# Reading an Interface Step by Step: A Minibinder Against an Omp19-Domain Protein

The target is an Omp19 domain-containing protein from Hyphomicrobiales, annotated as an alkaline proteinase inhibitor/outer membrane lipoprotein. The binder is a 63-residue helical minibinder. The structures and the outcomes are all computed; no mutation here has been tested at the bench.

Target sequence: MRAVLLVGLLGTNPAFAANEPASRPSNGRFALHAEACKANDIFLTLKDDRIDLPVFSCTRLAFKPVSARGDTAVWDVAAKHCEGEEGKPGPQRFKLEAKGTSLRILWSDGAKSAPLMRCGK

Starting binder sequence: MRYFINLLKKILKEVKEHPDDYRNIPELKAYALRAVFIISALMADSEEAKRLIEEIKKIVGEN

Computed backbone of the complex, before any changes:
Amino acid sequence: MRAVLLVGLLGTNPAFAANEPASRPSNGRFALHAEACKANDIFLTLKDDRIDLPVFSCTRLAFKPVSARGDTAVWDVAAKHCEGEEGKPGPQRFKLEAKGTSLRILWSDGAKSAPLMRCGK
Amino acid sequence: MRYFINLLKKILKEVKEHPDDYRNIPELKAYALRAVFIISALMADSEEAKRLIEEIKKIVGEN
């Protein structure tokens, strides 16, 4: 438990952590509020190349970083395959905005989702 | 997102054509109210979605 390991880690990567925007948002489960997380009432699941929403799901997602500033990052998302409860919406493009622990969907027509909070595990 | 607006328009048309069914049959009422709740969160700042949601609620009986 001596500081030797901490000094070694600091010496290895002191400036490296600040030079890269993430290529995609982290996988996660997101809910409308904290109590919904506790109740396992998940509104959005992002896992690998798939996003699941109520009434709407997309697969074969591709991500492109748009911006990363402070605690806010934005990605363009291109989804090659989407399904909905009413027909097939086809391929979709939208943005995902992560701000702190929250996620918001920015639709191509300018509309925005409510902020969604990341649930634990 | 045009898909969600079109879904709201479809639901509004259905409830206008069968208002007593959507007011009085629990499964139909629950379907309509669930859909408007979900889309209100997906398009939280859309005035077009808000207008359609209010029209649906007025017919279904959330008022």

The site on the target has three kinds of surface. There is a hydrophobic area formed by L32, F43, L53, P54, V55, F56 and W107; an acidic pair, E85 and E86; and a loop running from D109 to A114, with K112 in it. The binder meets these with its N-terminal end and helix 1 (M1, Y3, F4, L7, K10), with helix 3 (R34, F37, I38, A41, L42), and with the loop that follows (A44, D45).

Each step changes the template, meaning the best design so far. A mutation set is carried forward only if it is predicted to beat the template. Try answering each question before reading its result.

## 1. M1S/Y31N/A44H

In the template, M1 packs on the target's F56, Q92 and W107, and its backbone H-bonds to D109. Y31, in helix 3, only grazes target E86. A44 packs on target A114 and shares a backbone-backbone H-bond with K112. Does M1S/Y31N/A44H reduce binding to the target?

Result: Yes, the prediction is plainly worse, and the template stays. S1 keeps only W107, and N31 has no steady contact. H44 holds its backbone bond and adds packing on target S113. A likely factor is that serine is too small and polar to replace methionine's packing, though the three mutations are not separated.

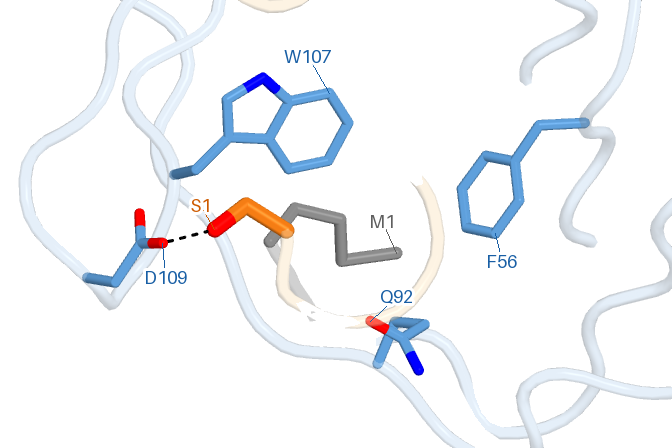
Close-up of M1S (old side chain gray, new one orange, target blue) with target F56, Q92, W107 and D109. The close-ups each come from a single predicted structure, whose polar contacts are dashed; the text counts only contacts that most of the models share.

## 2. I38M/A41L/L42A

These three neighbors sit in helix 3. I38 packs on target P54 and V55. A41 packs on L32 and F43, with a backbone-backbone H-bond to A114. L42 packs on F43 and L53, and its backbone bonds to both W107 and S113. Would I38M/A41L/L42A be a gain or a loss for binding to the target?

Result: A loss, by a plain margin in the prediction; the template stays. L41 keeps all of its predecessor's contacts, and M38 trades V55 for F43. A42 keeps only the bond to W107. Elsewhere, K10 loses its salt bridge with target E86. The small alanine probably leaves the hydrophobic area less well covered, but the set cannot be split.

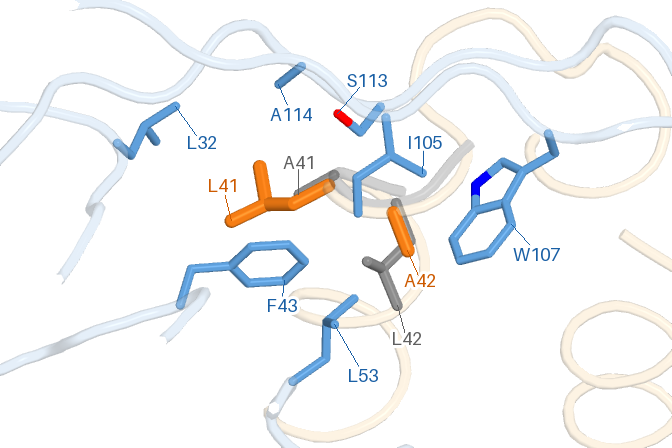
Close-up of L42A and A41L with target L32, F43, L53, I105, W107, S113 and A114.

## 3. F4R/L42V/D45Y

F4, in helix 1, packs on target F56 and W107. L42 has the contacts described in step 2. D45, in the loop after helix 3, packs on target A111 and K112, and its side chain H-bonds to the backbone of K112. Does F4R/L42V/D45Y improve complementarity at the interface with the target?

Result: No, predicted binding worsens by a large margin, and the template stays. The model no longer places the binder reliably, so no new contacts can be read. One plausible contributor is the charged arginine replacing an aromatic residue against F56 and W107, but no single mutation can be blamed.

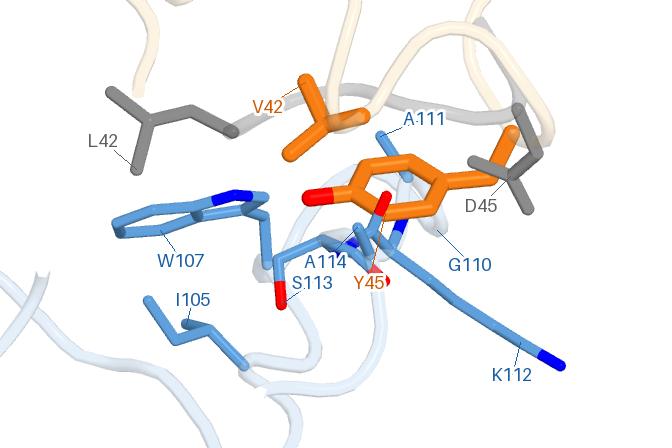
Close-up of L42V and D45Y, laid onto the earlier design's pose, with target I105, W107, G110, A111, K112, S113 and A114.

## 4. A41G

This mutation stands alone. A41 packs on target L32 and F43 and makes a backbone-backbone H-bond with A114. Does A41G reduce binding to the target?

Result: Yes, the model ranks it plainly worse, and the template stays. G41 keeps the backbone bond but loses the packing on L32 and F43, and neighboring L42 loses its backbone bond with S113. Glycine has no side chain to offer the two hydrophobic residues, which probably accounts for at least part of the drop.

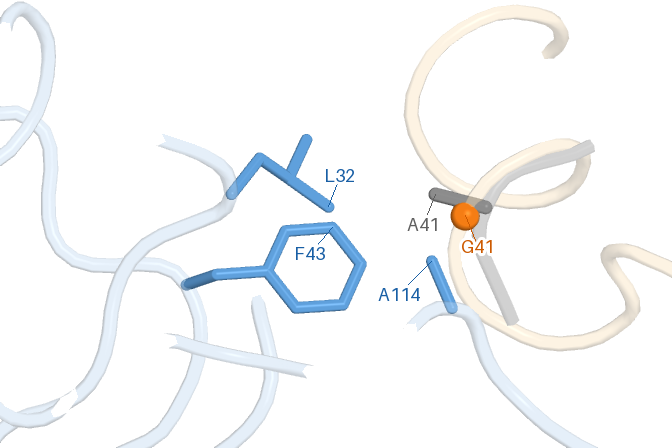
Close-up of A41G with target L32, F43 and A114.

## 5. A41I

The same position is changed again, this time to a larger side chain. A41 still packs on target L32 and F43 and bonds through its backbone to A114. Would A41I be a gain or a loss for binding to the target?

Result: A gain, and a plain one in the prediction, so A41I joins the template. I41 touches the same residues as alanine did and keeps the backbone bond. The contact list therefore does not show the difference; the likely reason is that a larger hydrophobic side chain fills more of the space beside L32 and F43.

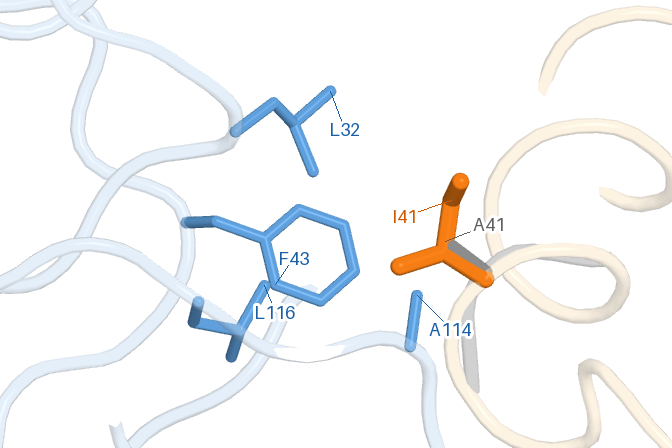
Close-up of A41I with target L32, F43, A114 and L116.

## 6. N6D/K16E/F37Y

N6 and K16, both in helix 1, have no steady contact with the target. F37, in helix 3, packs on target L32. Does N6D/K16E/F37Y improve complementarity at the interface with the target?

Result: No, predicted binding is about unchanged, and the template stays. D6 and E16 remain out of contact, Y37 only grazes L32, and the binder's Y31 now packs on target E86. Tyrosine stays aromatic, which may be why the change at position 37 is tolerated.

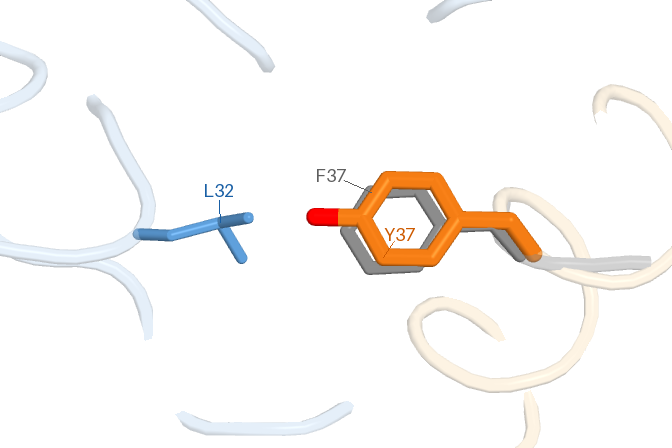
Close-up of F37Y with target L32.

## 7. R2K

R2, near the start of helix 1, comes only marginally close to target D109. Does R2K reduce binding to the target?

Result: No, binding is predicted to hold at about the same level; the template stays. K2 has no steady contact. The positive charge is retained and there was little contact to lose, which fits the flat outcome.

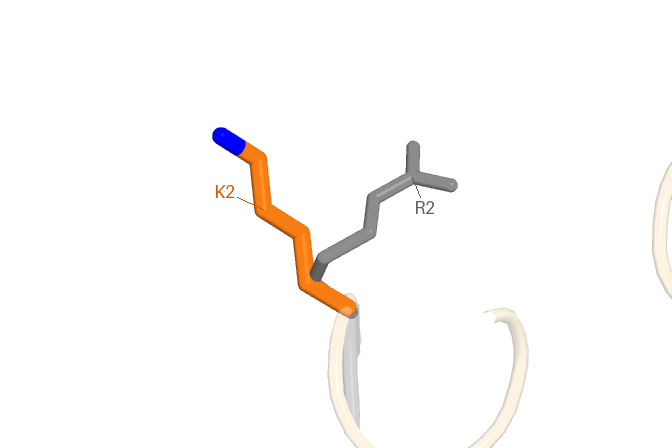
Close-up of R2K, with no target residue near enough to be drawn.

## 8. M1W/L42M/D45E

All three positions touch the target. M1 packs on F56, Q92 and W107 and bonds through its backbone to D109. L42 packs on F43 and L53, with backbone bonds to W107 and S113. D45 packs on A111 and K112 and H-bonds to the backbone of K112. Would M1W/L42M/D45E be a gain or a loss for binding to the target?

Result: A loss, and a large one by the model's ranking; the template stays. W1 gives up F56, M42 gives up the bond with S113, and E45 gives up A111 and its H-bond while forming a salt bridge with target R104. Y3 also stops packing on E86. Many contacts survive, so they do not fully explain the size of the drop.

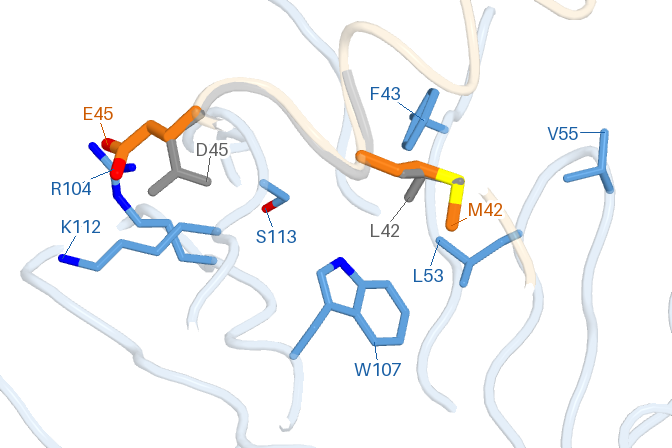
Close-up of L42M and D45E with target F43, L53, V55, R104, W107, K112 and S113.

## 9. L28K

L28 lies in helix 3, with no steady contact with the target. Does L28K improve complementarity at the interface with the target?

Result: No, the prediction is about the same, and the template stays. K28 makes no steady contact either. Swapping a hydrophobic residue for a charged one appears to matter little here, probably because the position is away from the interface.

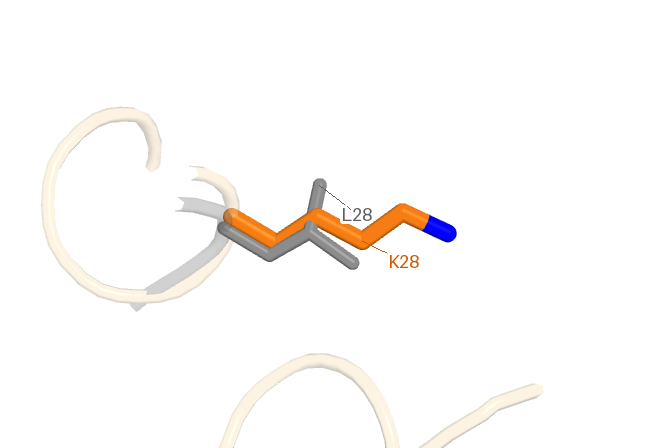
Close-up of L28K, with no target residue near enough to be drawn.

## 10. D20E

D20, in helix 2, has no steady contact with the target. Does D20E reduce binding to the target?

Result: No, predicted binding holds about level, and the template stays. E20 also remains out of contact. The charge is the same and only the length differs, so a flat result is unsurprising.

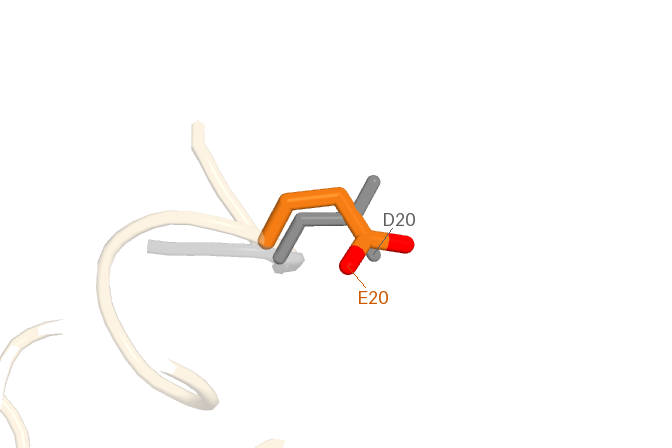
Close-up of D20E, with no target residue near enough to be drawn.

## 11. M1F/M43F/A44S

M1 has its usual contacts with target F56, Q92, W107 and D109. M43 grazes several residues between W107 and S113. A44 packs on A114 and pairs backbone to backbone with K112. Would M1F/M43F/A44S be a gain or a loss for binding to the target?

Result: A loss, with a large predicted drop; the template stays. F1 now packs only on D109, and F4 loses W107. Meanwhile F43 packs on W107 and A111, L42 reaches W107, and S44 adds side-chain H-bonds to the backbone of K112 and A114. The new contacts evidently do not compensate in the model, and the contacts alone do not say why.

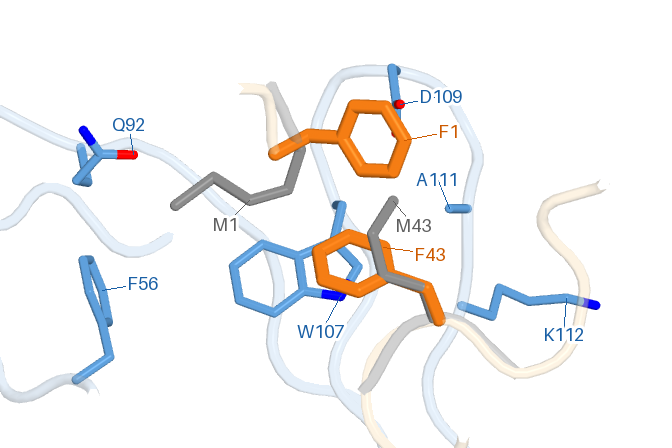
Close-up of M1F and M43F with target F56, Q92, W107, D109, A111 and K112.

## 12. K10M/F37Y/D45R

K10, in helix 1, forms a salt bridge with target E86. F37 packs on L32. D45 packs on A111 and K112 and H-bonds to the backbone of K112. Does K10M/F37Y/D45R improve complementarity at the interface with the target?

Result: No, predicted binding worsens greatly, and the template stays. M10 packs on E86 without the salt bridge, Y37 keeps L32, and R45 only grazes K112. M43 and A44 gain packing on A111 and S113. Placing arginine beside a lysine of like charge is a probable cost, though its share is not isolated.

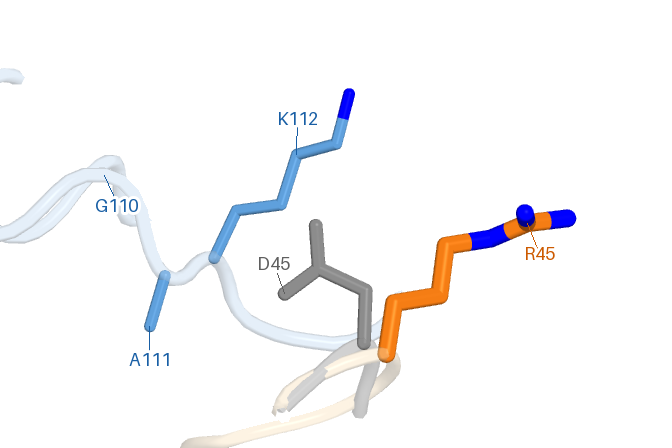
Close-up of D45R with target G110, A111 and K112.

## 13. I11V/K16E/A35I

I11 and K16 are in helix 1 and A35 is in helix 3. None has a steady contact with the target. Does I11V/K16E/A35I reduce binding to the target?

Result: No, it increases it, plainly, in the prediction. All three mutations join the template. V11 and E16 still make no steady contact, I35 just grazes target V55 and E85, and I38 loses packing on F43. The contacts do not explain the gain, and the set does not show which mutation supplies it.

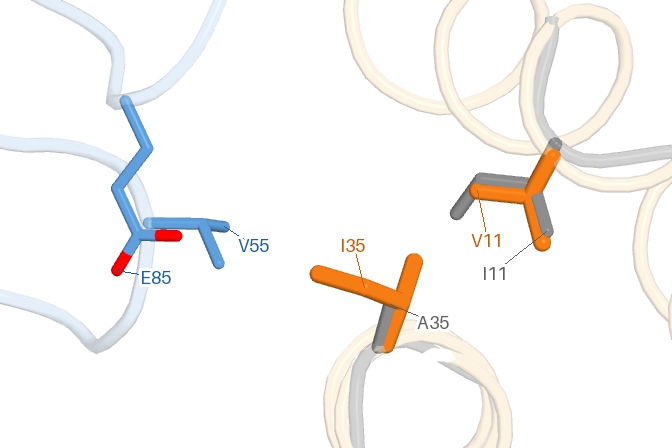
Close-up of A35I and I11V with target V55 and E85.

## 14. N6D

N6, in helix 1, has no steady contact with the target. Would N6D, made alone, be a gain or a loss for binding to the target?

Result: Neither one; the prediction is about level, and the template stays. D6 is out of contact too. The added negative charge probably lies too far from the target to matter much.

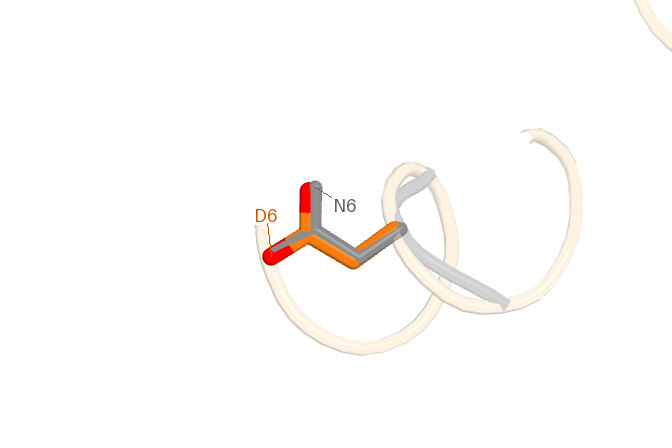
Close-up of N6D, with no target residue near enough to be drawn.

## 15. R2Q

R2 still only skims target D109. Does R2Q improve complementarity at the interface with the target?

Result: No, predicted binding is about unchanged, and the template stays. Q2 has no steady contact. Here the positive charge is removed, yet the ranking barely moves, which suggests that R2 contributes little through its charge.

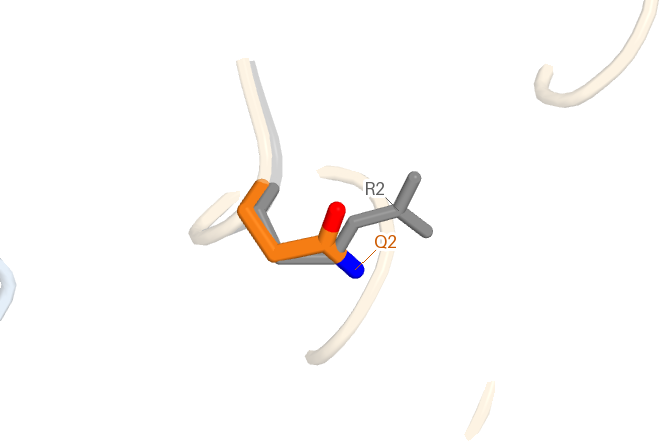
Close-up of R2Q, with no target residue near enough to be drawn.

## 16. F37Y

F37, in helix 3, packs on target L32. Does F37Y on its own reduce binding to the target?

Result: No, binding is predicted to stay about the same, and the template stays. Y37 only grazes L32, so some packing is lost without a visible penalty. Both residues are aromatic, which may make them nearly interchangeable here.

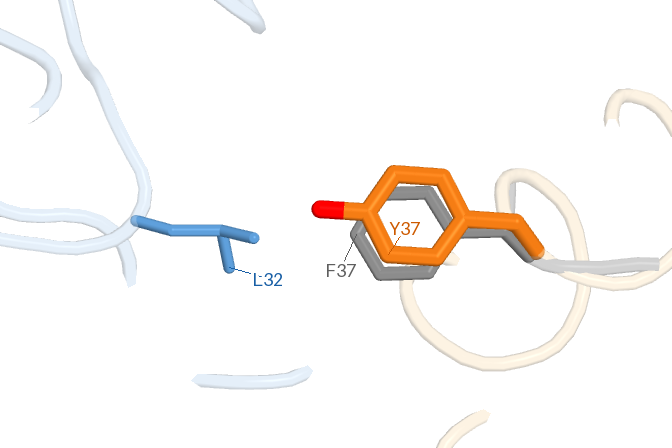
Close-up of F37Y with target L32.

## 17. Y3H/Y31K/L42P

Y3, in helix 1, packs on target F56, G84, E86, G87 and P89, and its side chain H-bonds to the backbone of E85 and E86. Y31 H-bonds to E86. L42 packs on F43 and L53, with backbone bonds to W107 and S113. Would Y3H/Y31K/L42P be a gain or a loss for binding to the target?

Result: A loss, predicted to be large; the template stays. H3 keeps F56, G84 and E86 but loses both H-bonds. K31 has no steady contact, and R34 loses its salt bridge with E85. P42 swaps L53 for W107 and keeps its backbone bonds. Histidine's smaller side chain may cover less of the surface around E86, but the three effects are mixed.

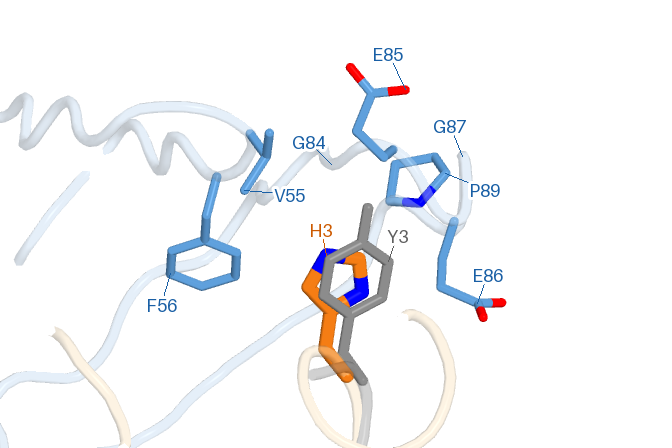
Close-up of Y3H with target V55, F56, G84, E85, E86, G87 and P89.

## 18. K58E

K58, in helix 4, has no steady contact with the target. Does K58E improve complementarity at the interface with the target?

Result: No, predicted binding is about unchanged, and the template stays. E58 is also out of contact. Even a reversal of charge has little effect, presumably because the position is remote from the target.

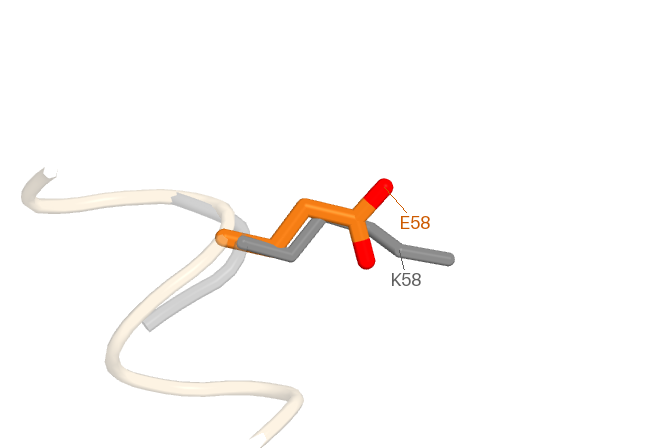
Close-up of K58E, with no target residue near enough to be drawn.

## 19. M1T/F4S/L42Q

M1 packs on target F56, Q92 and W107 and bonds through its backbone to D109. F4 packs on F56 and W107. L42 packs on F43 and L53, with backbone bonds to W107 and S113. Does M1T/F4S/L42Q reduce binding to the target?

Result: Yes, by a large margin in the prediction, and the template stays. T1 keeps only W107, S4 touches nothing steadily, and Q42 keeps F43 and the bond to W107. Y3 shifts, exchanging its bonds to E85 and E86 for bonds to the backbone of C82 and K88. Three hydrophobic side chains become polar at once, which likely weakens packing on the hydrophobic area.

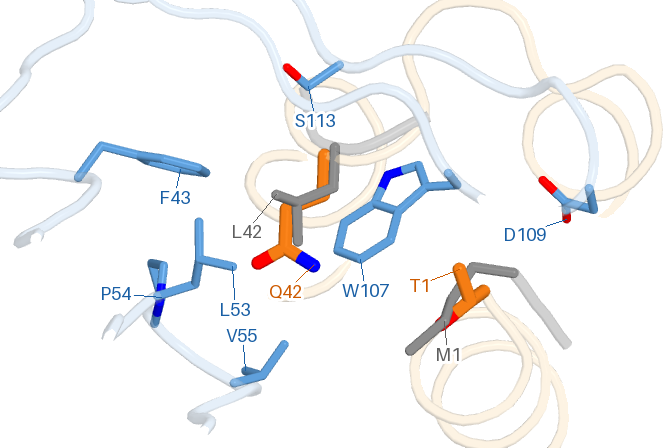
Close-up of L42Q and M1T with target F43, L53, P54, V55, W107, D109 and S113.

## The design that comes out on top

The best design is the template from step 13, which carries A41I/I11V/K16E/A35I. It is predicted to be far better than the start, and its modelled interface is confident.

Final binder sequence: MRYFINLLKKVLKEVEEHPDDYRNIPELKAYALRIVFIISILMADSEEAKRLIEEIKKIVGEN

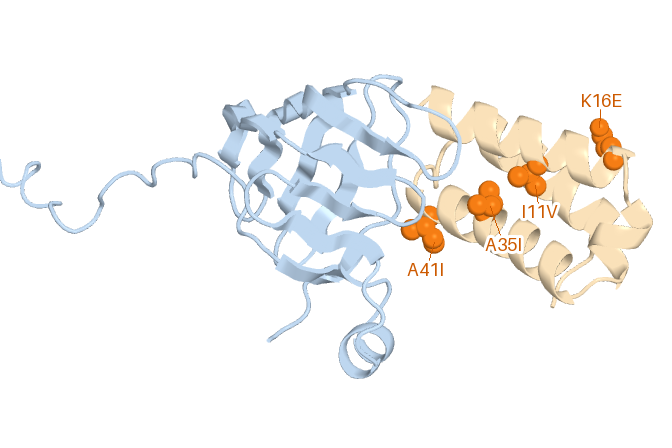
The whole final complex, target pale blue and binder pale orange, with the side chains that differ from the start as orange spheres.

## What this target wants from a binder

The clearest lesson is at position 41, beside target L32 and F43, where single mutations isolate the effect. The predictions favor isoleucine over alanine, and alanine over glycine. Leucine appears only in a losing set, so it remains unjudged.

Around that position, the predictions favor keeping hydrophobic side chains at M1, F4 and L42, against target F56, W107, F43 and L53. Every set that changes one of them loses. Hydrophobic replacements lose as well, so size and shape may matter along with polarity, but none of these mutations was tried alone. At position 37, either phenylalanine or tyrosine serves.

Near the acidic pair, Y3 H-bonds to the backbone of E85 and E86, while K10 and R34 supply positive charge. Keeping these is sensible, though their separate worth is not isolated. Beside K112, D45 looks worth keeping: tyrosine, glutamate and arginine all appear in sets that fall far behind, and arginine also brings like charge toward the lysine.

Positions 2, 6, 20, 28 and 58 tolerate the single mutations tried, so they offer freedom for other design goals but little predicted gain. Residues out of contact can still matter, as I11V/K16E/A35I shows, though which of the three helps is unknown. What the predictions advise against is shrinking position 41 or altering several contact residues at once.